Target, a Nudix hydrolase domain-containing protein from Candidatus Magasanikbacteria (possibly a single domain of it): MTEKDLPKLKYDAGAIVINKKTRAIALIKMHHNVWGFPKGGIKENESTLNAAKREVYEETGIKEVEVIAELPPYQRPNSYKLDERLNINMYIFETDEDDLKPVGYDIAEVKWVAIEDVPATLTMTEDIDFFMEVRHKII

Starting binder, a 116-residue nanobody: QVQLVESGGGLVQPGGRLRLSCAASGFPGKISLMQWYRQSPGTERELVAAILLKVGRPDYGDSVKGRFTISRDNAKTTVYLEMNSLKPEDTATYYCSAMRSSVDYWGRGTQVTVSS

A model of the two together, with the target as the first chain:
């Protein structure tokens, strides 16, 4: 198997966003009925941290975050383009903000989800596996 | 152990049809995406079809759209490729693929030959 035979790799950044008061996690629903973490493509000359903050703002409306941790990256299929693979750089953010108001038009829904309900809410198996791997760092 | 087992390949005349199966077993958890690739001698592997298992959303390569249909049976963790209106250029080894924990898994392939 050569590199030319593998799916095209796209680099994303995002976060597990924790409500400081409730400890609920912000999840987003895309228009193709896939629930996931807020994330998206890293722009040219943009750090992974800045990309994660920007995507969180764009997809949830949460602007002010405390950076708690940088997590190991993980991969999964791009749910929009099934011939692509995402490499997702993730952070843990905490916020005092409660209001979820996506700025863009590419998000169908955004909500706070209790930690125990996150695995059942996430659509992609790789997102679930990643969450279960790192959930001990969320407390 | 993790396995992807393809079946259903064979020799068929132009305009004919075949149904490929790929059964997944031994994975430590659920699989999000299963795919069919094909490769002819002297060419690079080409995506044929893919399906998101949980939601049932398919995707197809341009050269097979409208002729091939991918489907799933989640109870068996199996995907199918219905190939209709087969052409000589569809001749290839067809590979099933899945991803788990950032590792790509491949079946051994099944040969499809379309010729008079």
């Amino acid at each position: 198997m050569t590199e030319k035979d593998l799916p095209k790799l796209k680099y994303d950044a995002g976060a597990i966003v924790i409500n400081k008061k409730t400890r609920a996690i912000a999840l987003i629903k895309m228009h193709h009925n896939v629930w996931g973490f807020p994330k998206g493509g890293i722009k040219e000359n943009e750090s992974t941290l800045n990309a994660a903050k920007r995507e969180v703002y764009e997809e949830t409306g949460i602007k002010e975050v405390e950076v708690i941790a940088e997590l190991p990256p993980y991969q999964r299929p791009n749910s929009y383009k099934l011939d692509e693979r995402l490499n997702i750089n993730m952070y843990i953010f905490e916020t005092d903000e409660d209001d979820l108001k996506p700025v863009g038009y590419d998000i169908a829904e955004v909500k706070w989800v209790a930690i125990e309900d996150v695995p059942a809410t996430l659509t992609m198996t790789e997102d679930i596996d990643f969450f279960m791997e790192v959930r001990h760092k969320i407390i | 152990q993790v396995q992807l087992v393809e079946s259903g390949g064979g020799l068929v005349q132009p305009g004919g049809r075949l149904r490929l199966s790929c059964a997944a077993s031994g994975f430590p958890g659920k699989i999000s995406l299963m795919q069919w690739y094909r490769q002819s001698p002297g060419t690079e592997r080409e995506l044929v079809a893919a399906i998101l298992l949980k939601v049932g959303r398919p995707d197809y390569g341009d050269s097979v759209k409208g002729r091939f249909t991918i489907s799933r049976d989640n109870a068996k963790t199996t995907v199918y490729l219905e190939m209709n209106s087969l052409k000589p250029e569809d001749t290839a080894t067809y590979y099933c693929s899945a991803m788990r924990s950032s590792v790509d898994y491949w079946g051994r392939g099944t040969q499809v030959t379309v010729s008079s």

The site comprises the target's His32–Val34, the stretch from Arg76 to Arg85, and Thr123–Asp129, which runs from a loop into a helix. The starting binder also touches the target's N-terminus. Numbering is sequential along each chain and follows no antibody scheme. All structures are models, and every effect on binding is predicted from them rather than measured. Each mutant is made from, and compared with, the best design so far, called the incumbent.

Ser32Val alters a CDR1 serine that hydrogen-bonds to the target's Thr125, including its backbone, and to Glu126. The mutant ranks lower and has no reliably modelled pose. Valine lacks a hydroxyl, so the loss of those bonds is a plausible cost in this background.

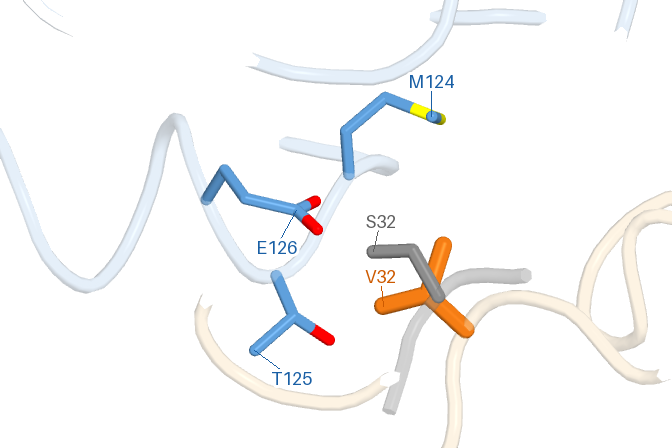
Ser32Val beside the target's Met124, Thr125 and Glu126, with the old side chain gray, the new one orange and target residues blue. The close-ups each come from a single predicted structure, whose polar contacts are dashed; the text follows the consensus of the predictions, so the two can differ.

Ser32Ala removes the same hydroxyl from beside the target's Thr125 and Glu126, leaving a smaller side chain. Predicted affinity is lower, and the binder's placement is again uncertain. Since alanine adds no bulk, missing hydrogen bonds explain the pair of results better than crowding does.

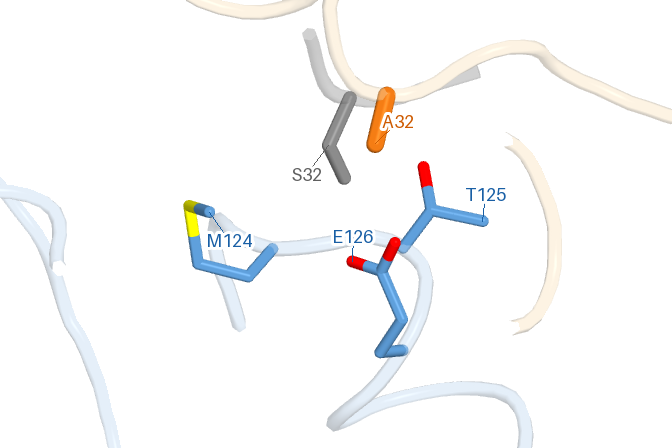
Ser32Ala with the target's Met124, Thr125 and Glu126.

Arg57Tyr replaces a CDR2 arginine that donates a hydrogen bond to the backbone of the target's Ser79. The modelled interface improves, and the mutant becomes the incumbent. Tyrosine lies against the target's His32 and Tyr80, whose rings probably suit an aromatic partner better than a flexible, charged one. The binder's Val55 also reaches target Asn33 and its Ser101 bonds to target Asp129, while contacts with target Asp5 and Arg76 lapse.

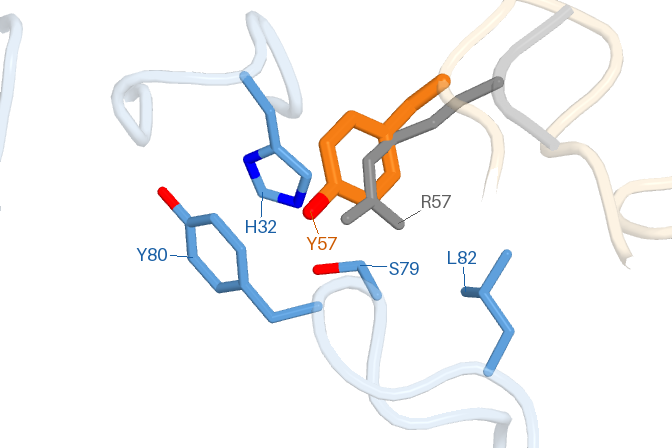
Arg57Tyr with the target's His32, Ser79, Tyr80 and Leu82.

Leu52Val shortens a CDR2 side chain nestled against the target's Ser79, Leu82 and Met124. This mutant is predicted to bind more weakly. Valine keeps only the Leu82 contact, apparently lacking the reach to fill the space, and a new hydrogen bond from the binder's Lys54 to the backbone of target Ala120 does not compensate.

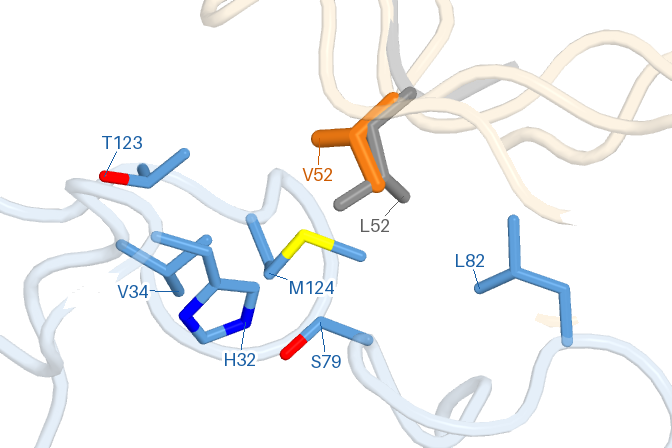
Leu52Val with the target's His32, Val34, Ser79, Leu82, Thr123 and Met124.

In Lys54Arg + Tyr57Arg + Arg100Pro + Val103Glu, the original lysine touches the target's Thr123 and bonds to the Leu122 backbone, the tyrosine meets His32 and Tyr80, the arginine pairs with Asp129, and the valine has no stable partner. The mutant ranks far lower, with no dependable pose. Giving up aromatic packing and a salt bridge while constraining CDR3 with proline could all contribute, but the effects cannot be separated.

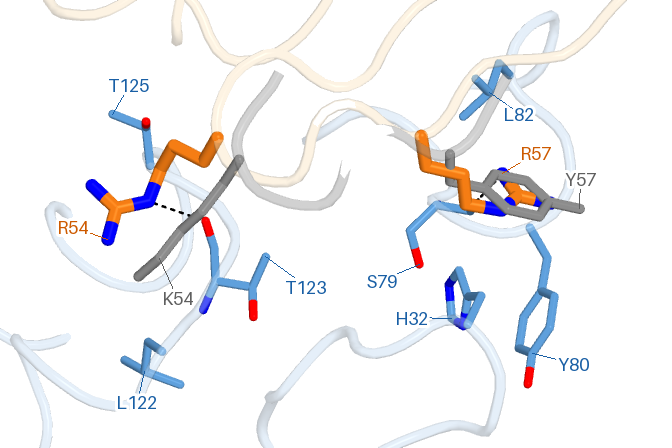
Tyr57Arg and Lys54Arg with the target's His32, Ser79, Tyr80, Leu82, Leu122, Thr123 and Thr125.

Asp104Glu lengthens a CDR3 acid that forms a salt bridge with the target's Arg85 but also sits near the like-charged Glu3. Predicted affinity is essentially unchanged, so the incumbent stays. Glutamate keeps the bridge and escapes Glu3, which suggests that this repulsion costs little.

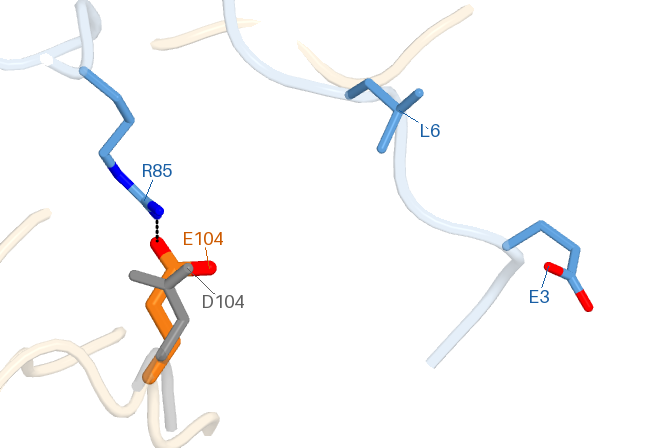
Asp104Glu with the target's Glu3, Leu6 and Arg85.

Leu52Thr puts a small polar residue where leucine contacts the target's Ser79, Leu82 and Met124. The modelled interface deteriorates sharply, and no trustworthy pose emerges. Threonine resembles valine in shape yet fares worse, probably because it adds a hydroxyl to a largely nonpolar space that it also underfills.

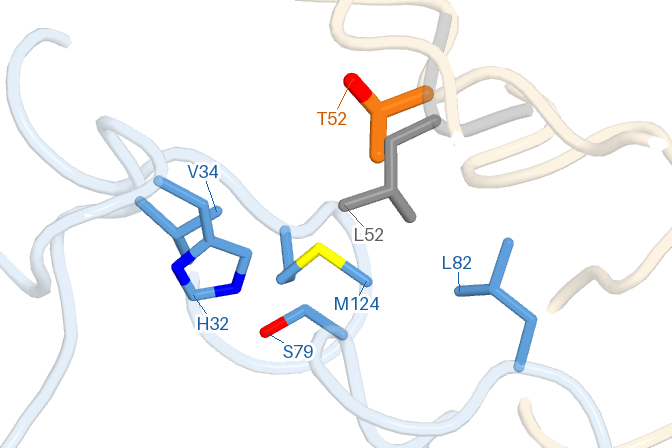
Leu52Thr with the target's His32, Val34, Ser79, Leu82 and Met124.

Asp104Thr removes the charge that lies between the target's Arg85 and Glu3. The predicted effect is neutral, and the mutation is not kept. Threonine makes no lasting contact with the target, so the salt bridge seems dispensable, perhaps because exposed ion pairs gain little over interacting with water.

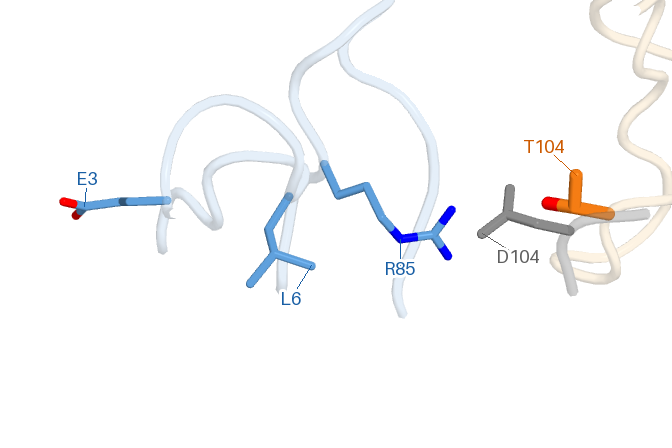
Asp104Thr with the target's Glu3, Leu6 and Arg85.

Tyr57Ser exchanges the ring resting on the target's His32 and Tyr80 for a short side chain. Predicted affinity is much lower, and the binder cannot be placed with confidence. Serine presumably offers neither the surface of tyrosine nor the reach of the original arginine.

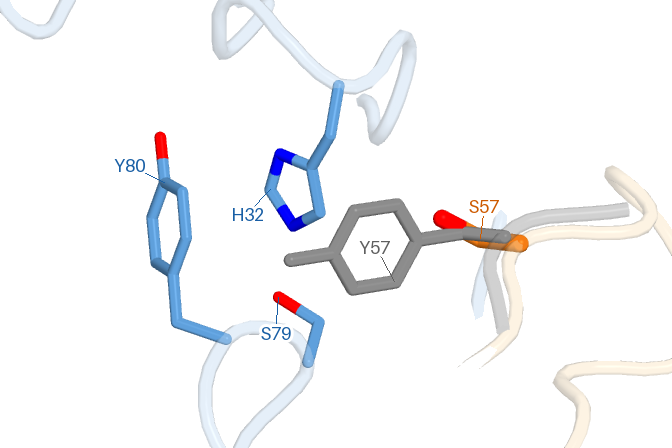
Tyr57Ser with the target's His32, Ser79 and Tyr80.

Ala50Val + Leu52Met + Ser101Lys + Ser102Glu changes two CDR2 residues that touch the target's Leu82, the leucine also meeting Ser79 and Met124, and two CDR3 serines bonded to target Asp129 and the Gln75 backbone, respectively. The predicted effect is strongly negative, and the pose is unresolved. Crowding around Leu82 or disrupted CDR3 hydrogen bonds might be responsible, although no single mutation can be blamed.

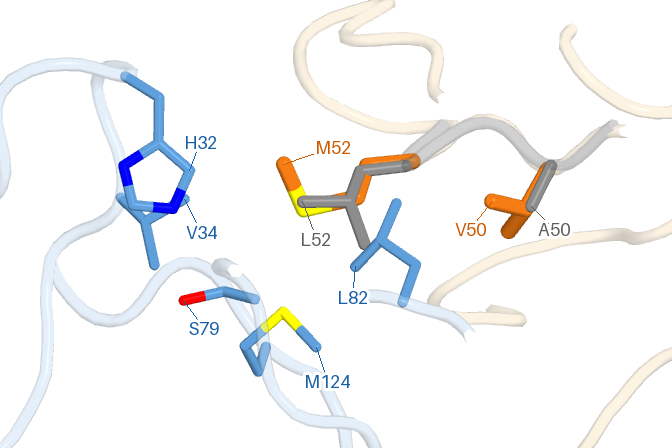
Leu52Met and Ala50Val with the target's His32, Val34, Ser79, Leu82 and Met124.

Lys30Asn affects a CDR1 residue whose backbone hydrogen-bonds to the target's Thr125. The mutant ranks about level with the incumbent and is set aside. Asparagine only grazes Thr125, and the binder's Trp106 leaves target Met1, so neither interaction appears to carry much weight.

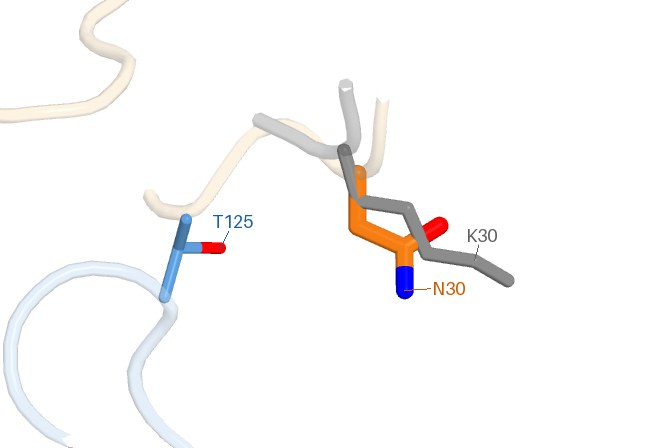
Lys30Asn with the target's Thr125.

Ser32Phe introduces a large ring in place of the serine bonded to the target's Thr125 and Glu126. The mutant is predicted to bind far more weakly and lacks a credible pose. The penalty exceeds that for valine or alanine, suggesting a clash on top of the lost hydrogen bonds.

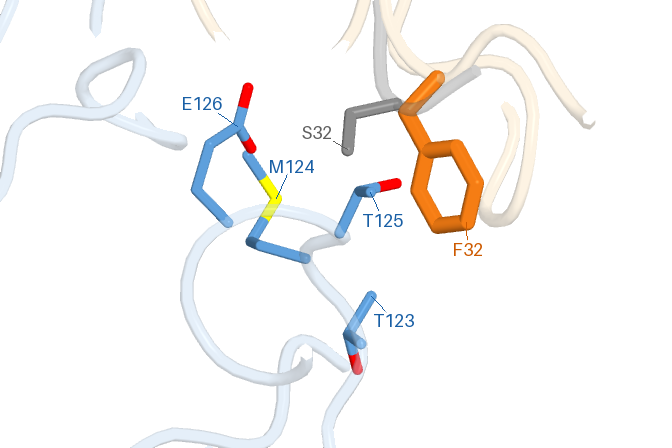
Ser32Phe with the target's Thr123, Met124, Thr125 and Glu126.

Met99Phe substitutes a ring for the CDR3 methionine lying against the target's Pro77 and Arg85. Predicted affinity is much higher, and this mutant takes over as incumbent. Phenylalanine retains those contacts and extends to target Glu126, although the binder's Ser101 and Ser102 lose their hydrogen bonds. A rigid, flat side chain likely fits well against proline and arginine, both common partners of aromatic rings.

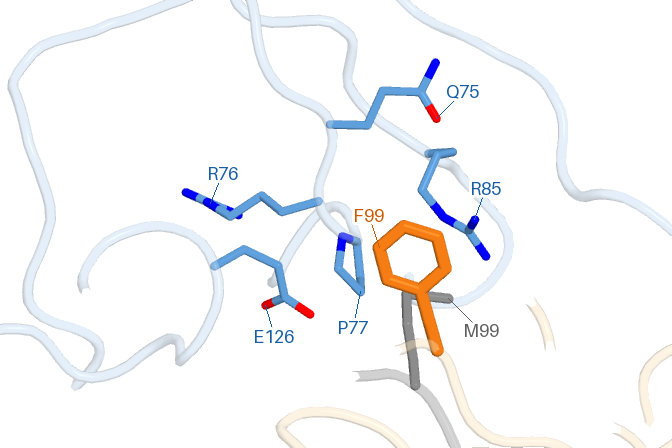
Met99Phe with the target's Gln75, Arg76, Pro77, Arg85 and Glu126.

Ser32Val + Lys54Pro + Pro58Thr + Ser102Gly spans all three CDRs. Beforehand, Ser32 touches the target's Met124 and bonds to Thr125 and Glu126, Lys54 contacts Thr123, Pro58 brushes Leu82, and Ser102 has no consistent partner. The predicted effect is positive, and all four mutations are carried forward. Val32 now packs against target Met124 and Thr125 and Pro54 against Thr123, while Thr58 and Gly102 remain peripheral. The binder's Val55 gains target Val34, and its Tyr57 adds a contact with Leu82 and a bond to the Tyr80 backbone; its Arg100 and Asp104 lose packing with target Thr125 and Leu6. CDR2 may be better seated, but no one mutation can be credited. Valine at position 32, unfavorable earlier, is evidently tolerated in this setting.

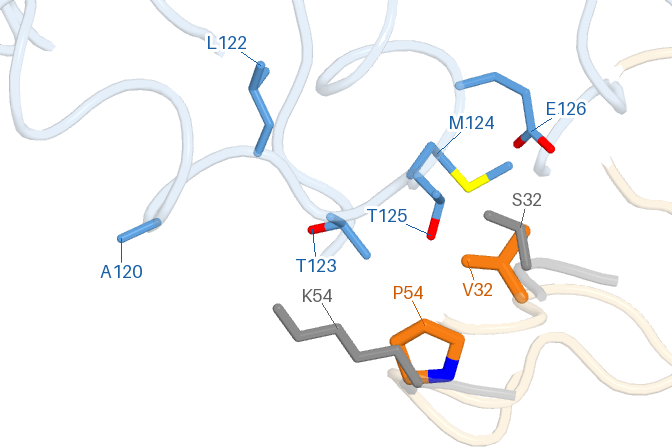
Ser32Val and Lys54Pro with the target's Ala120, Leu122, Thr123, Met124, Thr125 and Glu126.

Gln35Lys charges a binder position that hydrogen-bonds to the target's Leu82 backbone and Arg85. The modelled interface is about as good as before, and glutamine is retained. Lysine preserves the backbone bond but brings a positive charge near Arg85, a drawback its flexibility may soften.

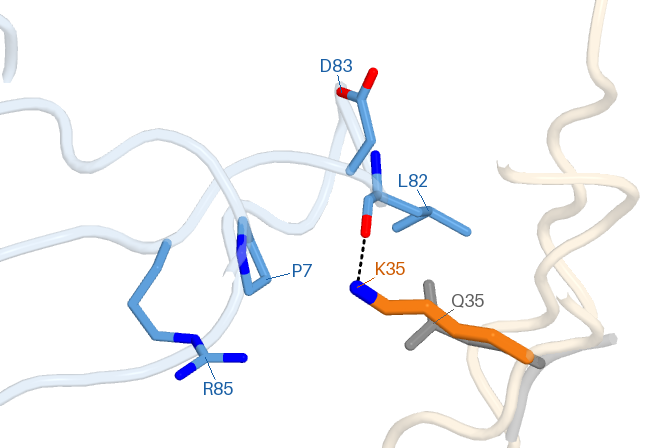
Gln35Lys with the target's Pro7, Leu82, Asp83 and Arg85.

Ile51Pro changes a CDR2 residue that only skims the target's Leu82. The mutant ranks much lower, with no well-defined pose. So faint a contact does not explain this; proline more likely distorts the strand that positions the binder's Ala50 and Leu52.

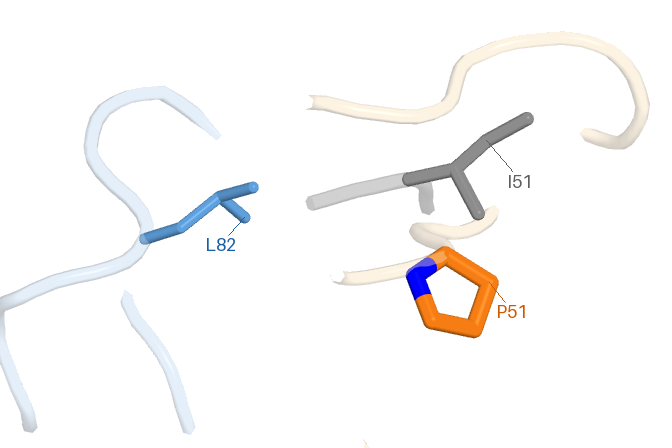
Ile51Pro with the target's Leu82.

Pro54Ser replaces the CDR2 proline pressed against the target's Thr123. The modelled interface deteriorates markedly. Serine hardly reaches Thr123, the binder's Val55 loses target Val34, and its Arg100 loses a salt bridge with target Glu126. Proline probably supplies both packing and a favorable loop shape, though this comparison does not show that it surpasses the original lysine.

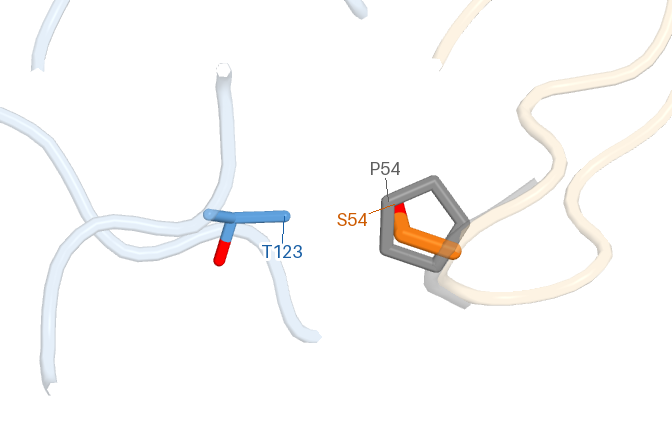
Pro54Ser with the target's Thr123.

The best design overall is Ser32Val + Lys54Pro + Arg57Tyr + Pro58Thr + Met99Phe + Ser102Gly, which ranks far above the start and has a confidently modelled interface.

Its sequence is: QVQLVESGGGLVQPGGRLRLSCAASGFPGKIVLMQWYRQSPGTERELVAAILLPVGYTDYGDSVKGRFTISRDNAKTTVYLEMNSLKPEDTATYYCSAFRSGVDYWGRGTQVTVSS

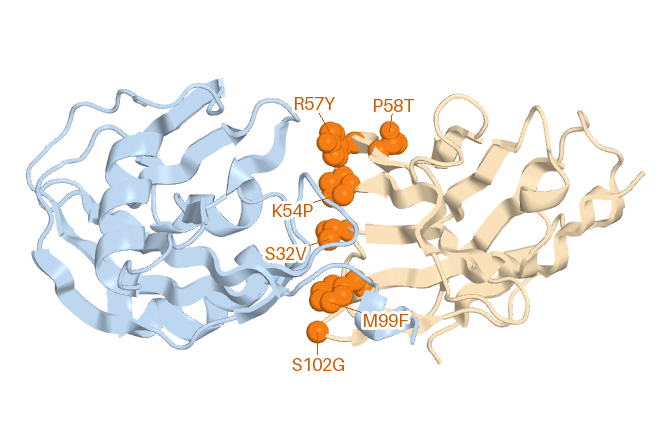
The whole final complex, with the target pale blue, the binder pale orange and side chains that differ from the start as orange spheres.

For this target, the predictions favor close nonpolar and aromatic packing. Binder position 99 is best served by phenylalanine against the target's Arg76, Pro77, Arg85 and Glu126, and position 57 by tyrosine against His32, Tyr80 and Leu82. Position 52 calls for the reach and hydrophobicity of leucine, which joins the binder's Leu33 and Ala50 around target Leu82. Proline suits position 54, opposite target Thr123. Position 32 needs a compact residue: serine in the starting background, or valine alongside the later mutations.

The tested substitutions at binder positions 30, 35 and 104 make little predicted difference, even when a salt bridge is removed. The models disfavor a bulky ring at 32, short or polar side chains at 52, serine at 54 or 57, and proline at 51.